The target is a sulfurtransferase TusA family protein from Bacillales.

Target sequence: MSEPTVTESVDARGSYCPGPLMELVKTIKSAQVGDVIEILSNDEGSAKDIPVWVKKMKHELVYRKKVNDYWKIAIRKKH

Starting antibody Fv, with heavy (H:) and light (L:) chains each numbered sequentially: VH: EVQLLESGGGLVQPGGSLRLSCAASGFTDSKQMMAWVRQAPGKGLEWVSLLLDYGNRTYYADSVKGRFTISRDNSKNTLFLQMNRLRVEDTAVYFCVRNIRKGNYALHLWGRGTLVTVSS VL: DIQMTQSPSTLSASVGDRVTMTCRASQTILHFVAWYQQKPGKAPKLLIYQASKLASGIPSRFSGSGSGTEFTLTISSLQPDDVATYYCQQALLDITFGLGTKVEIK

Folding the sequences together gives this model.
């Protein structure tokens, strides 16, 4: 199974909720439709909130996986 | 307890510049966000700018973009707001604010404010 | 851009009354809402964070609720010390305050 090409990866490790989501929202605003934005976070609250926000905003959650002590969360801008 | 004290306010003509400072005392190791919030006389609260501790990321309200710059010194104890090309509409009390609790961006600490008056 | 609409703009009530004010966001902000109390000539004071959590030192008569786009601050039994202006605030993008609700004793 191949993973999509990440257009931009944002390292938000060290920040707490809602910081990582705030960075994701800002990055999506300047991205093109179809872009894949990855966010790195070691905050458990953010790992729960980002997928909820992505769904409510009707973007696509590409993956959400834990790598050792942090999360990689990728979304595709749909609009 | 951590205390915030703003300085640098005053009377300035339209088009002028001011630099606000905010000194923190006490231990603030758990903070995530530092910001400036202003309040025009008789009006509500308006955020101006914020700085996230991680990555030194900065954000600005549309009304001040390109004119104001938020920064901090190397010690992270002093927050600055450089205000250029000031307008009458920038007249307000400017509050320095910080969060201190992990997991939220609520504005826990507020300074007393410093008045900026922009008038000819 | 997220707009925060507070209502009512002014609220008059008697001591002991249950007082409710609302804040509506123009799009979902999940639970990223805080409430502040401000008295004339003073800096605002944090009351509620993350929509429903009481800040340290705040009396238990204050409570918050809501998620998504609609949020409520409640004072279960209004006291004279609660005469103030109350602001909601979101911290998702371009942190925004509501215009405030002024609470008065009639």
């Amino acid at each position: 199974m191949s993973e999509p090409t990440v257009t931009e990866s944002v390292d938000a490790r060290g920040s707490y909720c809602p910081g990582p989501l705030m960075e994701l929202v800002k990055t999506i605003k300047s991205a093109q439709v179809g872009d894949v934005i990855e966010i790195l976070s070691n905050d458990e609250g953010s790992a729960k909130d980002i997928p909820v926000w992505v769904k409510k905003m009707k973007h696509e959650l590409v993956y959400r996986k834990k790598v050792n002590d942090y999360w990689k969360i990728a979304i595709r801008k749909k609009h | 307890e951590v205390q915030l004290l703003e300085s640098g306010g005053g009377l300035v003509q339209p088009g002028g510049s001011l630099r606000l400072s905010c000194a923190a005392s006490g231990f603030t190791d758990s903070k995530q966000m530092m910001a400036w919030v202003r309040q025009a006389p008789g009006k509500g609260l308006e955020w101006v700018s914020l700085l996230l501790d991680y990555g030194n990321r900065t954000y600005y309200a549309d009304s001040v973009k390109g004119r104001f710059t938020i920064s901090r010194d190397n010690s992270k104890n002093t927050l600055f707001l450089q205000m250029n090309r000031l307008r009458v509409e920038d007249t307000a009390v400017y509050f320095c604010v910080r969060n201190i609790r992990k997991g939220n961006y609520a504005l826990h600490l507020w300074g007393r404010g410093t008045l900026v008056t922009v008038s000819s | 851009d997220i707009q925060m609409t507070q209502s009512p703009s002014t609220l008059s009530a008697s001591v002991g009354d249950r007082v409710t004010m609302t804040c509506r966001a123009s799009q979902t902000i999940l639970h990223f809402v805080a409430w502040y109390q401000q008295k004339p000539g003073k800096a605002p004071k944090l009351l509620i964070y993350q929509a429903s959590k009481l800040a340290s030192g705040i009396p238990s008569r204050f409570s918050g609720s809501g998620s998504g786009t609609e949020f409520t601050l409640t004072i279960s039994s209004l006291q004279p010390d609660d005469v103030a202006t109350y602001y909601c605030q979101q911290a998702l993008l371009d942190i925004t305050f509501g215009l405030g609700t002024k609470v008065e004793i009639k």

All structures and binding outcomes described here are computational predictions, and none has been measured.

## Variant 1: L:A91S

The substitution L:A91S, in CDR-L3, ranks about the same as the starting design. Alanine only grazes target P18, and serine brushes P18 and M22, while H:L50 gains contact with target M22. The added hydroxyl finds no hydrogen-bond partner on the target, which may explain why it matters so little. The starting design is kept.

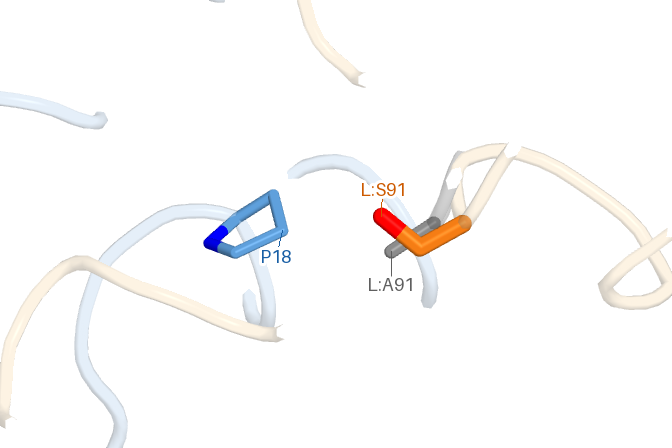
L:A91S beside target P18, with the old side chain in gray, the new one in orange and the target in blue. Each close-up shows one of several predicted models, with close polar atoms joined by dashes; only those that persist from model to model count as bonds in the text.

## Variant 2: L:L92V and L:D94G

Together, L:L92V and L:D94G in CDR-L3 rank better than the starting design. Valine preserves leucine's hydrophobic contact with L21, on a target helix, using a shorter side chain. At L:94, a marginal contact with target K29 gives way to an equally faint one with M22, and neighboring L:L93 now rests against K29. A trimmer, more flexible loop may settle more easily onto the helix, though the two effects cannot be separated. Both substitutions are carried forward.

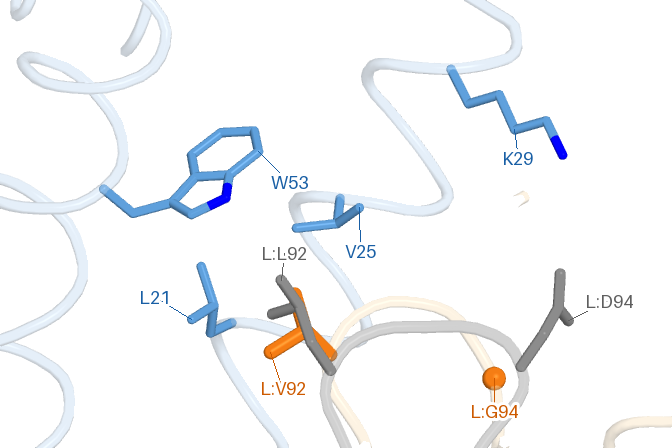
L:L92V and L:D94G with target L21, V25, K29 and W53.

## Variant 3: L:L93I

L:L93I ranks level with the best design so far. Leucine lies across target V25, K26 and K29, whereas isoleucine, which branches closer to the backbone, keeps only V25. H:R57 also stops packing against target E23. These losses carry no evident cost, suggesting that nonpolar contact with the lysines adds little. Leucine stays.

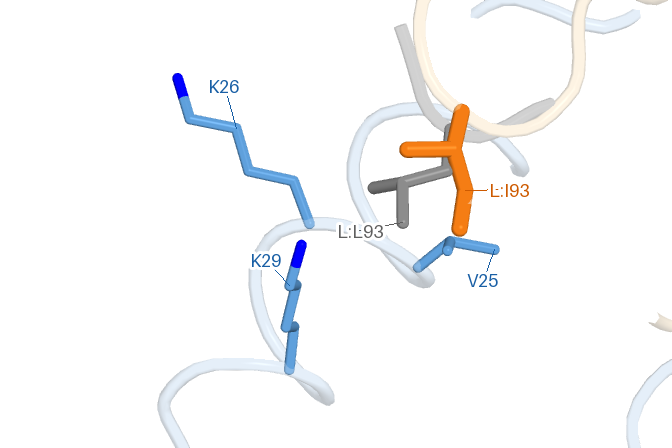
L:L93I with target V25, K26 and K29.

## Variant 4: H:K102W and L:L30F

Combining H:K102W in CDR-H3 with L:L30F in CDR-L1 gives a design that ranks far worse. Before the change, H:K102 leans on target Y16, and L:L30 fits against target D49, W53 and K56. The variant cannot be placed reliably on the target, so its contacts are unknown. Either aromatic ring could be too bulky for a space occupied by an aliphatic chain. Neither substitution is kept.

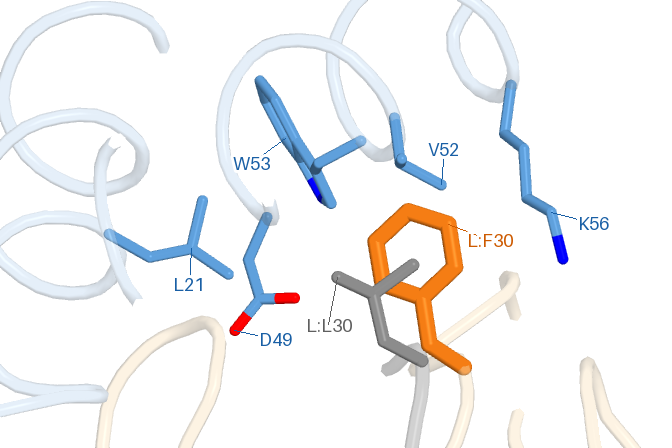
L:L30F, with the variant laid onto the earlier design's pose, near target L21, D49, V52, W53 and K56.

## Variant 5: H:K102I

On its own, H:K102I ranks worse than the best design so far. Lysine lies against target Y16, while isoleucine makes no consistent contact with the target. A long, flexible chain ending in a positive charge is a good partner for an aromatic ring, and a shorter, branched one probably cannot reach it in the same way. Lysine is retained.

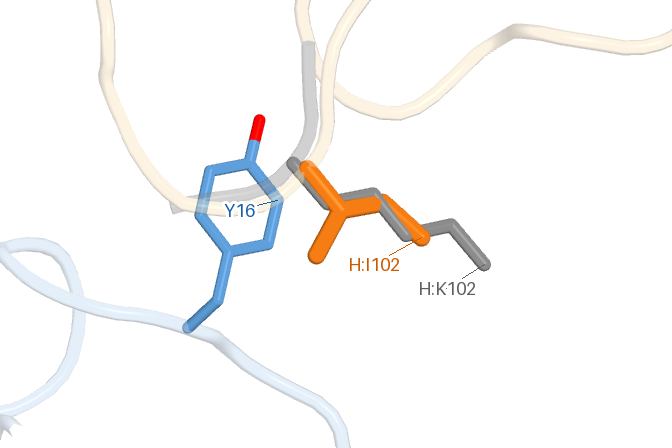
H:K102I beside target Y16.

## Variant 6: L:L93P

With L:L93P, the design ranks far worse. The leucine contacts target V25, K26 and K29, but with proline the prediction yields no dependable binding arrangement. Since isoleucine is tolerated here, the likely problem is the backbone: proline restricts its angles and removes an amide hydrogen, which could distort CDR-L3. The substitution is dropped.

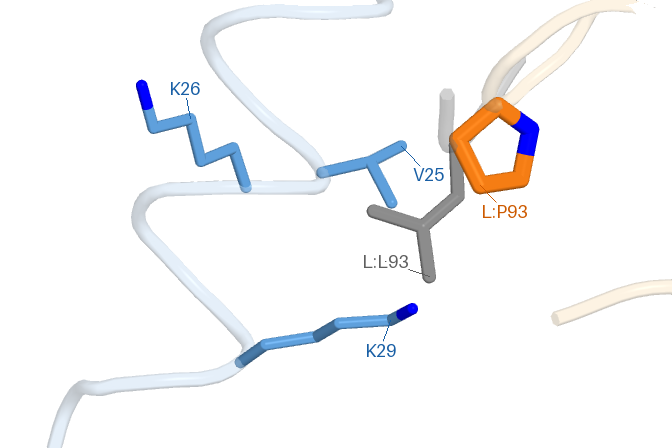
L:L93P with target V25, K26 and K29.

## Variant 7: H:K31L and L:V92F

The pair H:K31L and L:V92F ranks worse. In CDR-H1, neither lysine nor leucine at H:31 holds a steady contact with the target. Phenylalanine at L:92 keeps target L21 and reaches W53 as well, and L:L93 picks up target M22.

The polar contacts change too. H:Y54 replaces H:R57 as a hydrogen-bond partner of the target D11 backbone, H:Y105 loses its bond to target S15, and L:D1 loses its salt bridge to target K29. The larger ring may nudge the whole binder out of position, although an effect of H:K31L cannot be excluded. Both are discarded.

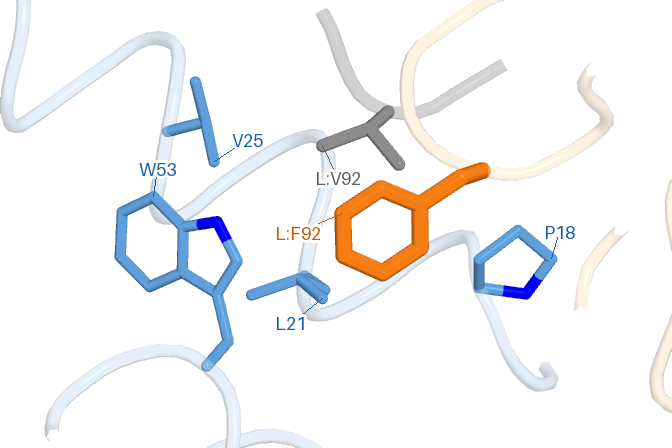
L:V92F with target P18, L21, V25 and W53.

## Variant 8: H:Y54L

The ranking is essentially unchanged by H:Y54L, in CDR-H2. Leucine covers the same target loop residues as tyrosine: A12, G14 and S15. This stretch of small residues appears to accept a sizable side chain without needing an aromatic ring or a hydroxyl. With nothing gained, tyrosine remains.

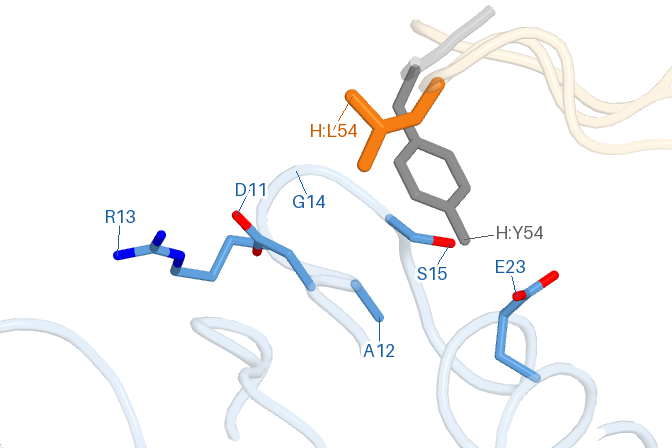
H:Y54L with target D11, A12, R13, G14, S15 and E23.

## Variant 9: L:V92Y

L:V92Y ranks far worse than the best design so far. Valine sits against target L21, whereas the tyrosine variant has no trustworthy modelled position on the target. Read alongside the phenylalanine variant, this suggests that the site has little room for a ring, and tyrosine would also push a polar hydroxyl into largely hydrophobic surroundings. Valine is kept.

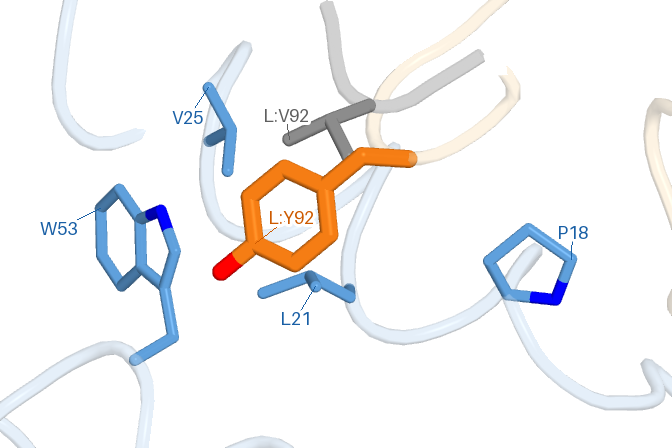
L:V92Y, with the variant laid onto the earlier design's pose, near target P18, L21, V25 and W53.

## Variant 10: H:R57N and L:L93W

Introducing H:R57N and L:L93W leaves the design ranking about the same. In CDR-H2, arginine hydrogen-bonds to the target D11 backbone and both packs against and forms a salt bridge with target E23. Asparagine offers only a hydrogen bond to E23. Tryptophan at L:93 keeps target V25 but trades K26 and K29 for W53 and M57. New hydrophobic contact may offset the lost charge pairing, or each change may simply matter little. Neither is adopted.

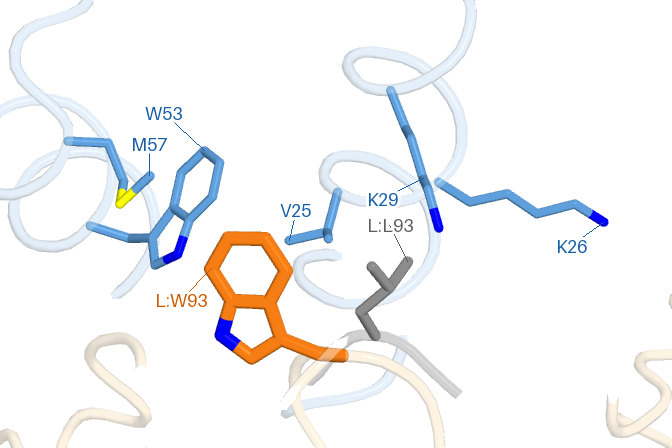
L:L93W with target V25, K26, K29, W53 and M57.

## Variant 11: L:F32V

The CDR-L1 substitution L:F32V ranks far worse. Phenylalanine spans target C17, P18 and L21, where a loop leads into a helix, and with valine the modelled complex becomes too uncertain to interpret. Aromatic rings stack well against proline, and valine is probably too small to cover this nonpolar patch. Phenylalanine stays.

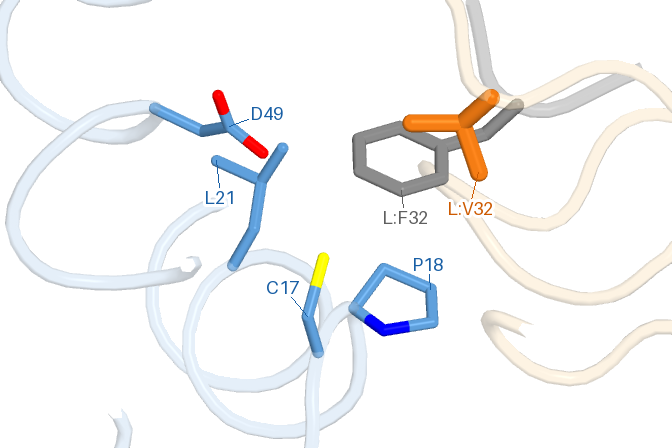
L:F32V with target C17, P18, L21 and D49.

## Variant 12: H:R101G

H:R101G, in CDR-H3, ranks better than the best design so far. Neither arginine nor glycine has a lasting contact with the target, so the benefit seems to be indirect. Nearby H:G103 gains a backbone-to-backbone hydrogen bond with target C17, and H:L50 meets target M22, while H:Y105 gives up its hydrogen bond to target S15. Glycine may free CDR-H3 to line its main chain up with the target loop. The substitution is carried forward.

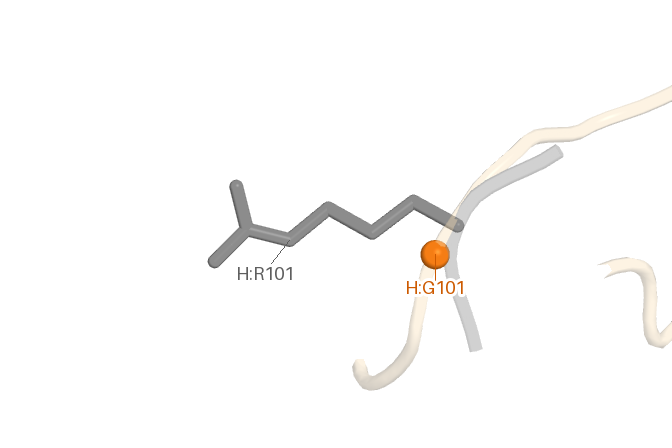
H:R101G, with no target residue close enough to be drawn.

## Variant 13: H:Y54G and H:G103K

A design carrying H:Y54G and H:G103K ranks far worse. Tyrosine covers the target from A12 through S15, and glycine loses that contact. At H:103, the backbone hydrogen bond to target C17 disappears, leaving lysine only skimming target C17 and G45.

Elsewhere, H:Q32 parts from target Y16 and L:V92 from target V25. A new hydrogen bond from H:D53 to target S15 and packing of H:Y59 against target E23 evidently do not compensate. Both substitutions weaken the modelled hold on the same target loop, so either could be responsible, and neither is kept.

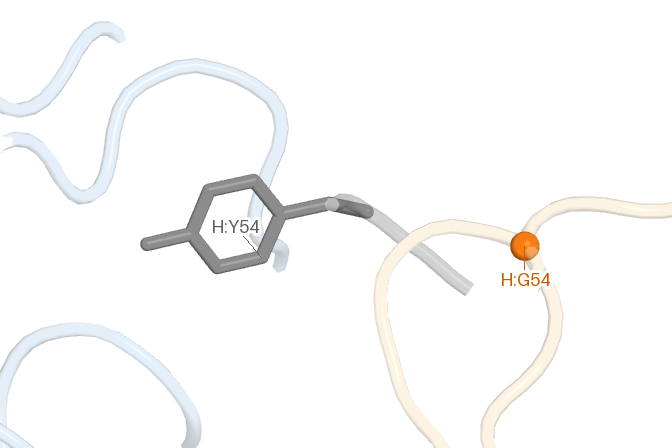
H:Y54G, with the old binder laid onto the new pose and no target residue close enough to be drawn.

## Variant 14: H:L52E and L:A91S

H:L52E together with L:A91S ranks better. In CDR-H2, leucine has only a glancing contact with target E23, while glutamate accepts a hydrogen bond from target S15. At L:91, serine stays at the fringe of target P18 and M22, just as alanine does. L:A91S alone makes no difference in variant 1, which points toward the glutamate, although that comparison involves an earlier background. Both substitutions enter the best design so far.

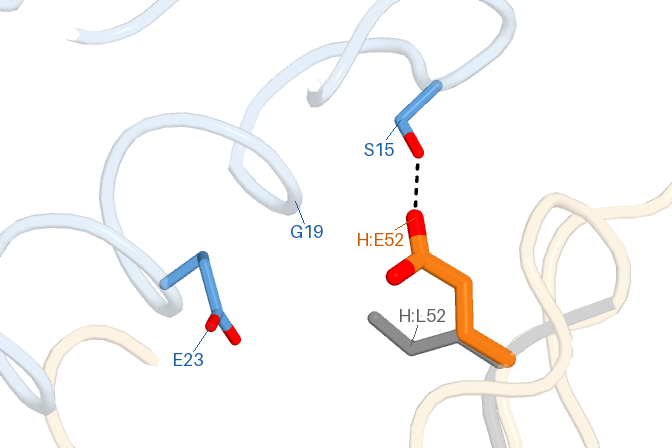
H:L52E with target S15, G19 and E23.

## Variant 15: L:L93D

With L:L93D, the design ranks better than the best design so far. Leucine at this stage contacts target V25 and K26. Aspartate keeps V25, lets go of K26, and lies against K29, forming a salt bridge with it. H:Q32 also gains a hydrogen bond to the target C17 backbone. The hydrophobic replacements at L:93 bring no gain, so pairing with the lysine's charge is a plausible reason for this one. The aspartate is kept.

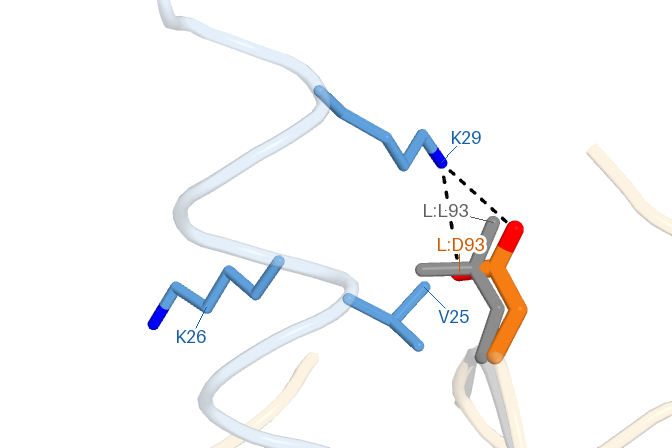
L:L93D with target V25, K26 and K29.

## The final design

Variant 15 is the best design overall. It carries H:L52E, H:R101G, L:A91S, L:L92V, L:L93D and L:D94G, ranks far better than the starting design, and has a confidently predicted interface.

Final sequence: VH: EVQLLESGGGLVQPGGSLRLSCAASGFTDSKQMMAWVRQAPGKGLEWVSLLEDYGNRTYYADSVKGRFTISRDNSKNTLFLQMNRLRVEDTAVYFCVRNIGKGNYALHLWGRGTLVTVSS VL: DIQMTQSPSTLSASVGDRVTMTCRASQTILHFVAWYQQKPGKAPKLLIYQASKLASGIPSRFSGSGSGTEFTLTISSLQPDDVATYYCQQSVDGITFGLGTKVEIK

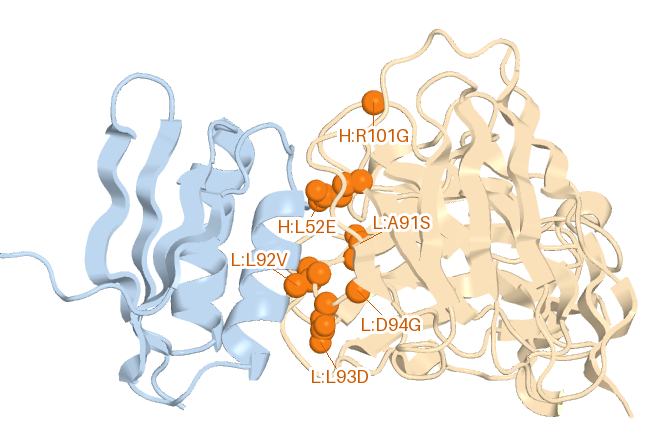
The whole final complex, with the target in pale blue, the binder in pale orange and the side chains that differ from the start as orange spheres.

## What this target wants from a binder

Along the target loop from A12 to P18, the predictions favor close backbone contact and well-placed hydrogen bonds. H:G103 and H:N104 pair with the target C17 backbone, apparently helped by glycine at H:101, and H:Q32 bonds to the backbone of Y16 and C17. Target Y16 suits the long lysine at H:102, and target S15 offers a hydrogen bond to glutamate at H:52. At H:54, either tyrosine or leucine can cover the loop.

Around target P18, L21 and M22, they favor hydrophobic side chains of the appropriate size: an aromatic ring at L:32 and a compact aliphatic residue at L:92. H:Y105 and H:Y59 cover M22, and L:L30 fits against target D49, W53 and K56, though these positions are not varied on their own.

At the charged edges, the predictions favor an acid at L:93, which joins L:D1 in pairing with target K29. Target E23 is met by H:R57 and H:Y59, although the arginine may be replaceable.

The changes to avoid are proline at L:93, aromatic rings at L:92, a small side chain at L:32 and isoleucine at H:102. The combinations H:K102W with L:L30F and H:Y54G with H:G103K are also strongly disfavored. Overall, predicted binding benefits from flexible loops and matched polar partners, while added hydrophobic bulk brings no gain in these variants.